How do you cover a surface where carboxylates sit right beside exposed hydrophobic side chains? That is the problem posed by this largely helical site on a phosphopantetheine-binding protein from Streptomyces sp. MUSC 14. The binder is an antibody Fv. All structures and outcomes here come from computational prediction, and none has been measured.

Target sequence: MNWDKRFEELLREYLPFLGADVPLEDDTDLRVSGLDSLGAVELLGSLEGAYGIHFVDDVLTLDTFATPAALWQTMTRLQQKKAA

Starting Fv: VH: EVQLAESGGGLVQPGGSLRLSCAASGFTLNSYSSHWVRQVTGNGLEWVSTISRGGIIFYSDSVKGRFTVSRENAKNALFLQINGLRAGDTAVYYCARGLGPSSSGMELWGRGTLVTVSS VL: DIQMTQSPSSLSASLGDRVTITCRASQTNTFPLNWYQQKPGKAPKLLIYGASRLQIGVPSRFSGSGSGTDFTLTISSLQPEDFATYYCQQQGLFIPDTFGQGTRLEIK

This is the structural model for those sequences.
């Protein structure tokens, strides 16, 4: 999955256990990489600001925050709905 | 010297209020998450509240509606307004700082301030 | 709400023993998990964060492991200064922070 550089920079800020030289993969486990409840809330705010989207309640699930691919797919859907 | 120092504890009657303070030195408080944790004497730790680096606030269900966290960046201080106090709120109250700017593990703790609710 | 149950609630062990303390979550959304040490009259001290990562300044005889609902703290060779109460804490997504009830470690 090809997310942009800004998504990766924002996400890595909340993954303190993922080394800077370790690639962010589609299936990287975000919680094992250090994403916790506080980090997730701040990440949401940063993504909403950067991409002009709003995370509605039904996308705020454990699956959405499991991997970078899952989070990016959710963001893409939210951006498409806004554009429509 | 990196420190947190709590103050404002004391003896209060049921239904009373206190304002707890936590002064930070050696670092900028709003660069980290900040937490309140309490401990009944001889018992375990209970998370009370968290304020994120960005100012988002969470409360435990046991204190929602009675406790209010605030952070005053100019004073480099965290506050906990505790209202409607009950016997079950008797505890040592700690403030704590998160581990690094992007993690909430509680690395730095103050010494605590005792709140006693007389019955 | 998530319940974090520590086992045992207390134990006594001899110097040099290998000690294992467990923390069991009532649900699987309990990661990251942290471990704290608290000595009488003192504030808690962070030992382990992210289930297995050793905090700076903590002796290497301490280690953490686990995933899902089952987590362990291990002291490989018990020292006199390890007399303390140990707490686990979960910081899982979309749930309140929760501490385990504590495990009191006494040295024979």
């Amino acid at each position: 999955m090809n997310w942009d550089k800004r998504f990766e920079e924002l996400l890595r800020e909340y993954l303190p256990f993922l080394g800077a030289d370790v690639p962010l993969e589609d299936d990287t486990d975000l919680r094992v990489s250090g994403l916790d409840s506080l980090g997730a809330v701040e990440l949401l705010g940063s993504l909403e600001g950067a991409y002009g989207i709003h995370f509605v309640d039904d996308v705020l699930t454990l699956d959405t925050f499991a991997t970078p691919a899952a989070l990016w797919q959710t963001m893409t859907r939210l951006q498409q709905k806004k554009a429509a | 010297e990196v420190q947190l120092a709590e103050s404002g504890g004391g003896l209060v009657q049921p239904g009373g209020s206190l304002r707890l303070s936590c002064a930070a030195s050696g670092f900028t408080l709003n660069s980290y998450s900040s937490h309140w944790v309490r401990q009944v004497t001889g018992n375990g730790l209970e998370w009370v509240s968290t304020i994120s680096r960005g100012g988002i606030i969470f409360y435990s269900d046991s204190v929602k509606g009675r406790f209010t966290v605030s952070r005053e960046n100019a004073k480099n201080a965290l506050f906990l307004q505790i209202n409607g106090l009950r016997a079950g709120d008797t505890a040592v109250y700690y403030c704590a700082r998160g581990l690094g700017p992007s993690s909430s593990g509680m690395e730095l703790w103050g010494r605590g301030t005792l709140v006693t609710v007389s019955s | 709400d998530i319940q974090m149950t520590q086992s045992p609630s207390s134990l006594s062990a001899s110097l040099g023993d290998r000690v294992t303390i467990t923390c069991r979550a009532s649900q699987t959304n309990t990661f990251p998990l942290n471990w704290y040490q608290q000595k009488p009259g003192k504030a808690p001290k962070l030992l382990i964060y992210g289930a297995s990562r050793l905090q700076i300044g903590v002796p290497s005889r301490f280690s953490g492991s686990g995933s899902g609902t089952d987590f362990t703290l291990t002291i490989s060779s018990l020292q006199p200064e390890d007399f303390a109460t140990y707490y686990c804490q979960q910081q899982g997504l979309f749930i309140p922070d929760t501490f385990g009830q504590g495990t009191r470690l006494e040295i024979k």

Numbering is sequential along each chain. Initially, heavy-chain CDR-H2 meets target L38, V41 and E42, CDR-H3 hydrogen-bonds to target D36, and the light-chain loops reach from target F17 to L62 and F65. Each candidate is made from, and compared with, the template, meaning the best design so far.

## Candidate 1: light-chain F31W/G92R

Against the target, the F31W/G92R form is predicted to perform better than the starting design, and it becomes the template. In CDR-L1, F31 rests against target R31 and V32, whereas the larger W31 spans target R31, L35, D36, S37, A40 and L62. Position 92, in CDR-L3, only grazes target S37 either way. The broader indole coverage is a plausible cause, but the replacements arrive together.

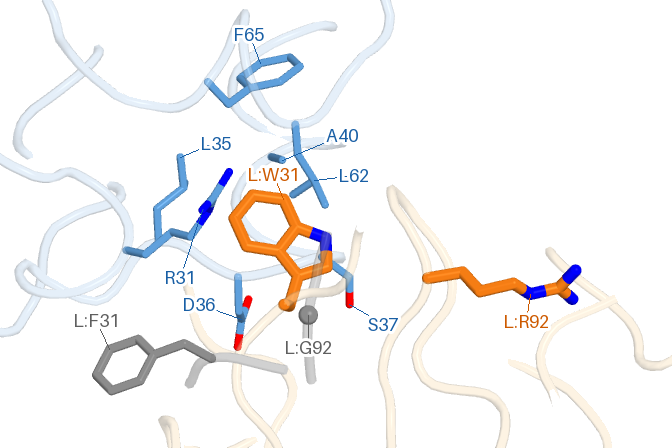
Light-chain F31W/G92R, with old side chains gray, new ones orange, and target residues including R31, S37 and L62 blue. These views use one predicted model apiece and draw its polar contacts as dashes; the description keeps to bonds found in a majority of the models.

## Candidate 2: light-chain T30F

The T30F variant is expected to bind about the same, so the template stays. In CDR-L1, threonine just brushes target L62, while phenylalanine lies against target L62, F65 and A66. Neighboring light-chain N29 loses its own contact with target L62, which may offset the gain.

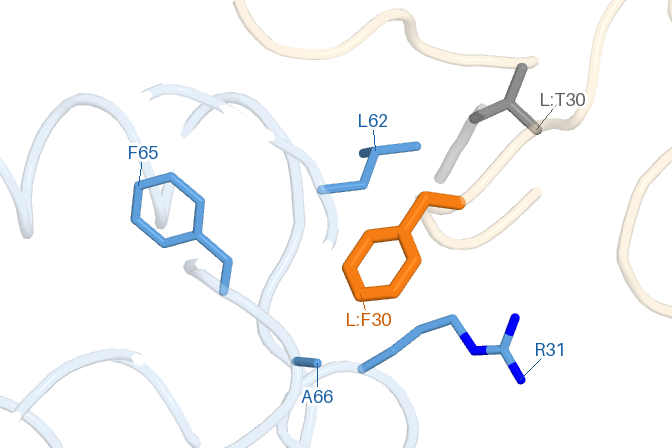
Light-chain T30F beside target R31, L62, F65 and A66.

## Candidate 3: light-chain N29I/F94Y

For N29I/F94Y, the computed call is worse. Position 29 lets go of target L62. In CDR-L3, F94 contacts target A40, V41, L44, L60 and F65, of which tyrosine keeps only V41 and L60. A hydroxyl may suit this nonpolar patch poorly, though either replacement could be responsible.

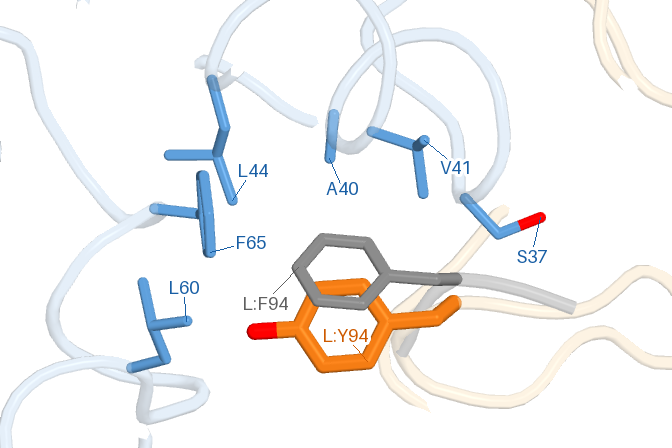
Light-chain F94Y with target A40, V41, L44, L60 and F65.

## Candidate 4: heavy-chain S33R/F58N

After S33R/F58N, predicted affinity is far lower. In the template, S33 in CDR-H1 skims target L38, and F58 in CDR-H2 skims target L38 and V41. The variant cannot be placed reliably, so its contacts are unknown. A bulky charge near target L38, or the loss of an aromatic ring there, might be costly.

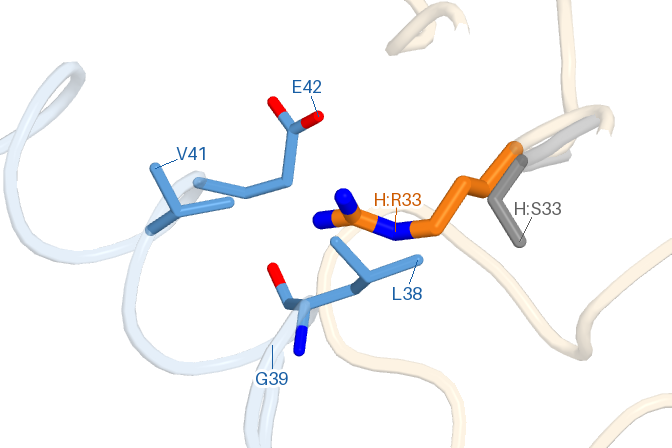
Heavy-chain S33R laid onto the template's pose, near target L38, G39, V41 and E42.

## Candidate 5: heavy-chain G54L

Given G54L, modelled binding rises, and this becomes the template. The CDR-H2 position keeps its backbone hydrogen bond to target E42, and leucine adds side-chain contact with it. That glutamate also gains packing from heavy-chain S52, a salt bridge from heavy-chain R53 and a hydrogen bond from heavy-chain S102. Leucine may help hold it among its polar partners.

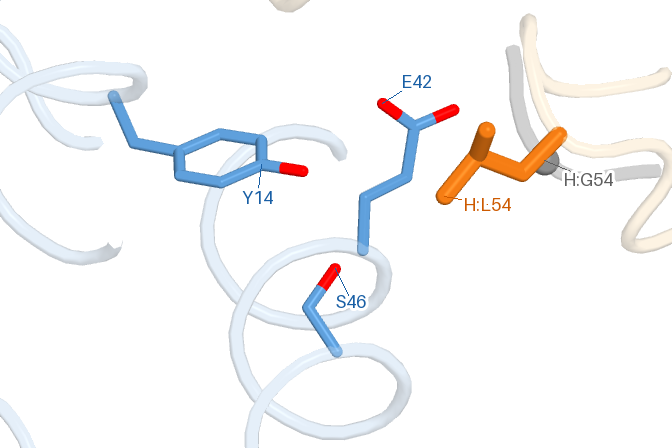
Heavy-chain G54L with target Y14, E42 and S46.

## Candidate 6: heavy-chain L54S, light-chain L93I

The L54S/L93I form performs worse than the template in the prediction. Heavy-chain S54 trades packing on target E42 for a side-chain hydrogen bond, while heavy-chain R53 loses its links to target Y14 and E42. In CDR-L3, L93 contacts target L60, T61 and L62, but isoleucine reaches only T61. Either set of losses could outweigh the new bond.

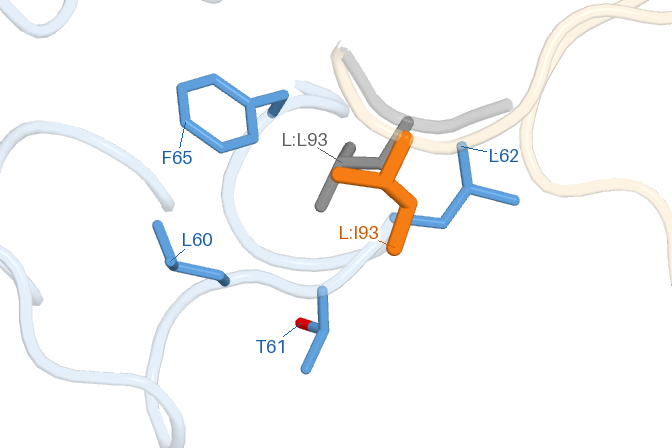
Light-chain L93I beside target L60, T61, L62 and F65.

## Candidate 7: heavy-chain L54Y, light-chain T30M

Here's the deal with L54Y/T30M: it is predicted to bind worse. Heavy-chain Y54 still leans on target E42 but lacks the backbone hydrogen bond, and heavy-chain R53 loses its bond to target Y14. Light-chain M30 stays peripheral, like threonine. The ring may disturb CDR-H2, although the pair does not isolate that effect.

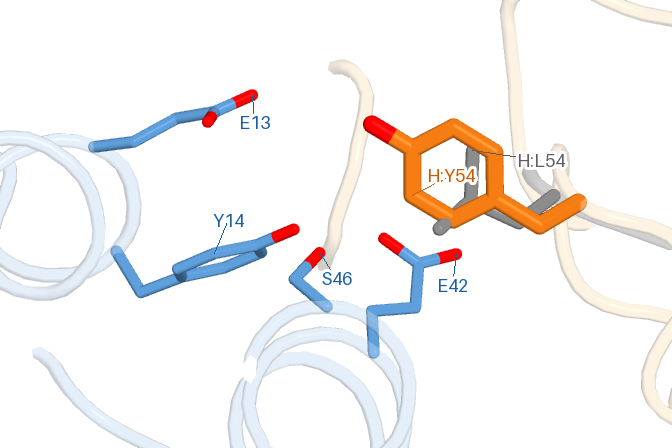
Heavy-chain L54Y with target E13, Y14, E42 and S46.

## Candidate 8: light-chain Q91R

The computed verdict on Q91R is far worse. This CDR-L3 glutamine sits against target D36 and S37 and hydrogen-bonds to both the backbone and side chain of S37. Arginine still touches that serine but makes neither bond, and light-chain N29 and L93 lose target L62. The site seems to need the amide's size and geometry, since arginine is longer and its side chain cannot accept hydrogen bonds.

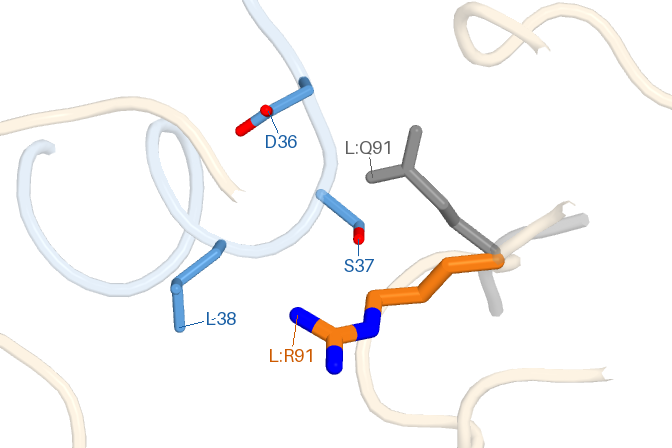
Light-chain Q91R beside target D36, S37 and L38.

## Candidate 9: light-chain R92D

After R92D, predicted affinity is about the same, and the template is unchanged. Both side chains barely reach target S37, which probably explains why even a charge reversal is tolerated.

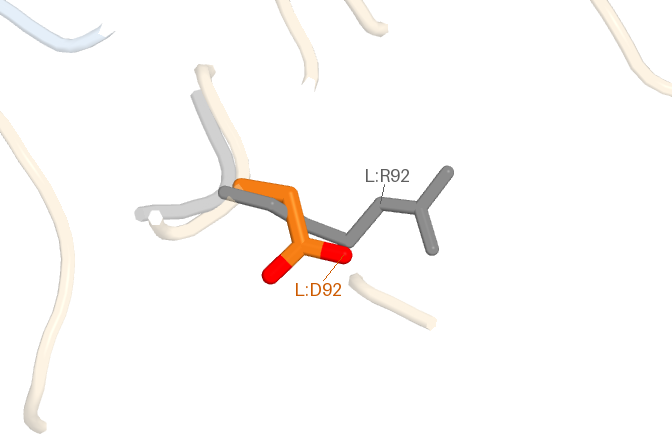
Light-chain R92D, with no target residue close enough to draw.

## Candidate 10: heavy-chain S103N/S104G, light-chain R53K/F94M

With S103N/S104G and R53K/F94M, modelled binding drops. In CDR-H3, position 103 shifts its hydrogen bond from target D36 to the backbone of target G34, and position 104 loses target L38. Light-chain position 53, in CDR-L2, gives up target F17. Light-chain M94 keeps target V41 and F65 but exchanges A40 and L60 for L44. The blame cannot be assigned to any one change.

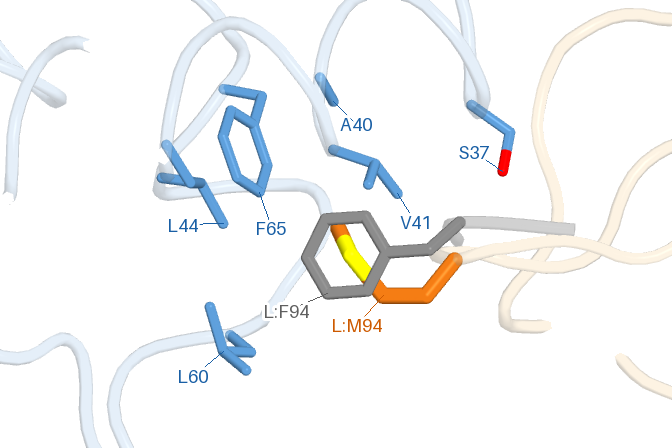
Light-chain F94M with target A40, V41, L44, L60 and F65.

## Candidate 11: heavy-chain I56W, light-chain P32E

The I56W/P32E form is predicted to perform far worse than the template. Heavy-chain position 56 contacts target V41 before and after. In CDR-L1, P32 rests on target R31, but glutamate hardly meets it and forms no salt bridge. Hydrogen bonds from heavy-chain S102 to target E42 and from light-chain Q91 to the target S37 backbone also disappear. Added bulk or the loss of proline's rigidity could be shifting the fit.

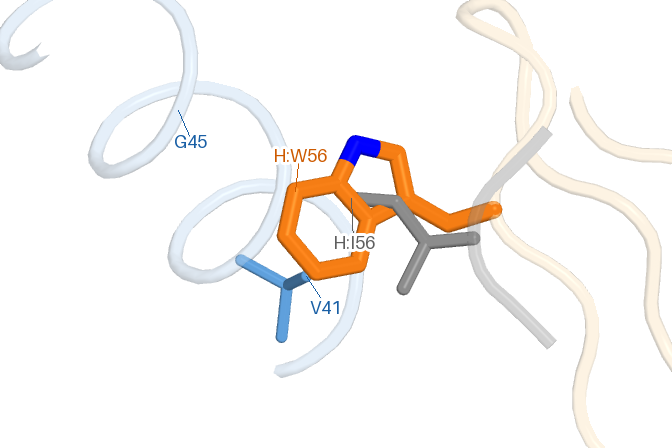
Heavy-chain I56W near target V41 and G45.

## Candidate 12: light-chain I95V

The I95V variant is expected to bind about as well as the template, which stays. Either CDR-L3 side chain only grazes target S37, so trimming one carbon presumably matters little, even though light-chain P32 loses contact with target R31.

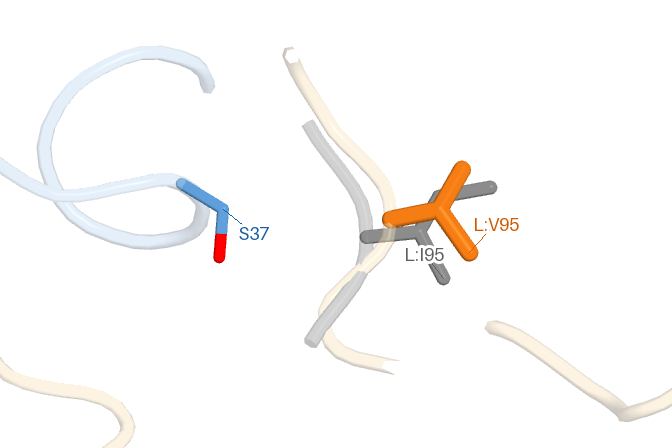
Light-chain I95V near target S37.

## Candidate 13: heavy-chain G105V, light-chain R92D

For G105V/R92D, the computed call is better, and both enter the template. Heavy-chain position 105 remains at the fringe of target D36, and light-chain position 92 at the fringe of target S37, so direct contacts do not explain the gain. R92D alone is neutral on the same background, which points to G105V or the combination. Heavy-chain L99 now meets target F17, perhaps because valine restricts CDR-H3.

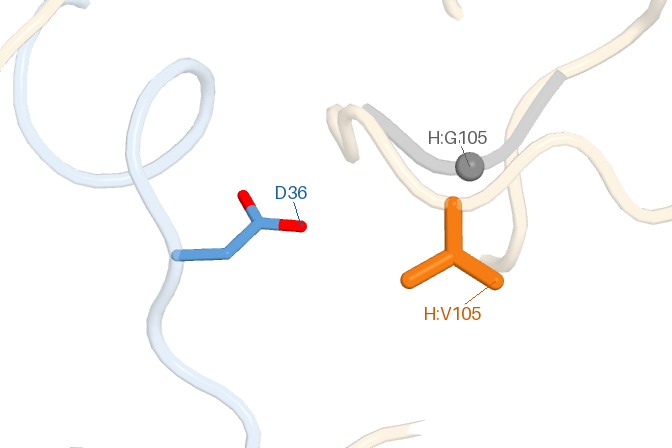
Heavy-chain G105V near target D36.

## Candidate 14: heavy-chain S102R/S104R, light-chain W31Y/F94L

After S102R/S104R and W31Y/F94L, predicted affinity is far lower. In the template, the two heavy-chain serines hydrogen-bond to target E42, D36 and S37, while the light-chain aromatics cover a broad surface. No trustworthy pose emerges for the variant. Arginines may crowd CDR-H3 despite the nearby acids, and smaller light-chain residues may leave gaps.

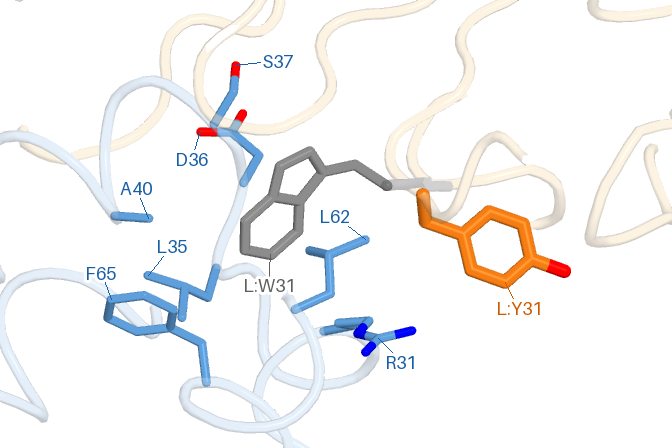
Light-chain W31Y laid onto the template's pose, with target residues including R31, D36, S37 and L62.

## Candidate 15: light-chain T30F/L93M/I95N/D97V

Given T30F/L93M/I95N/D97V, modelled binding rises, and all four are kept. Where T30 is marginal, F30 lies against target R31, L62 and F65 and makes a backbone hydrogen bond to R31. Position 93 moves from target L60, T61 and L62 to target S37, A40, V41, L44 and F65, where flexible methionine may fit well. Light-chain N95 and V97 make no lasting target contact. T30F alone is neutral on an earlier template, and no single replacement can take the credit here.

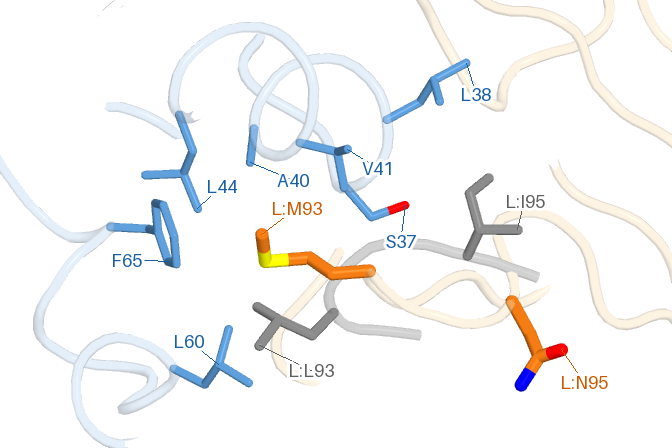
Light-chain L93M/I95N with target residues including S37, A40, V41, L44 and F65.

## The resulting design

Candidate 15 is the overall best, predicted to bind far better than the start. It carries heavy-chain G54L/G105V and light-chain T30F/F31W/G92D/L93M/I95N/D97V.

Final Fv: VH: EVQLAESGGGLVQPGGSLRLSCAASGFTLNSYSSHWVRQVTGNGLEWVSTISRLGIIFYSDSVKGRFTVSRENAKNALFLQINGLRAGDTAVYYCARGLGPSSSVMELWGRGTLVTVSS VL: DIQMTQSPSSLSASLGDRVTITCRASQTNFWPLNWYQQKPGKAPKLLIYGASRLQIGVPSRFSGSGSGTDFTLTISSLQPEDFATYYCQQQDMFNPVTFGQGTRLEIK

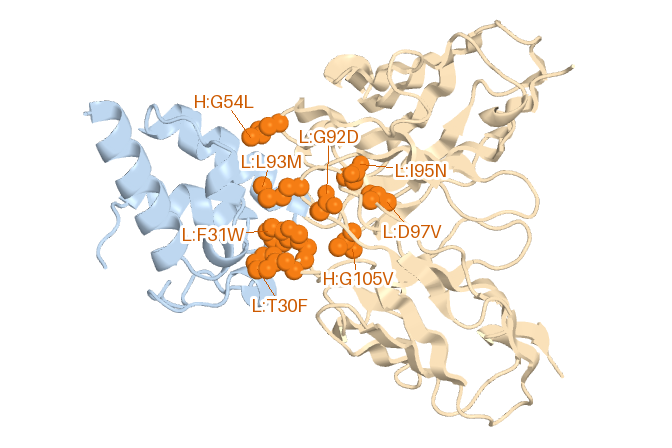
The whole final complex, with the target pale blue, the binder pale orange and side chains that differ from the start as orange spheres.

The predictions favor compact hydrogen-bonding partners at the polar center: light-chain Q91 for target S37, and heavy-chain serines 102 to 104 for target D36, S37 and E42. Heavy-chain R53 supplies the countercharge to target E42, with L54 packed alongside. Around this center they favor hydrophobic cover, from light-chain F30, W31 and M93 across target R31, A40, V41, L44, L62 and F65, although those residues arrive in groups. Heavy-chain V105 appears to help indirectly, and light-chain position 92 accepts either charge.

The clearest thing to avoid is arginine at light-chain 91. Combined replacements also argue, less directly, against arginines at heavy-chain 33, 102 and 104, serine or tyrosine at heavy-chain 54, and glutamate at light-chain 32 paired with tryptophan at heavy-chain 56. Overall, the predictions favor adding nonpolar contact while preserving the hydrogen bonds to target D36, S37 and E42.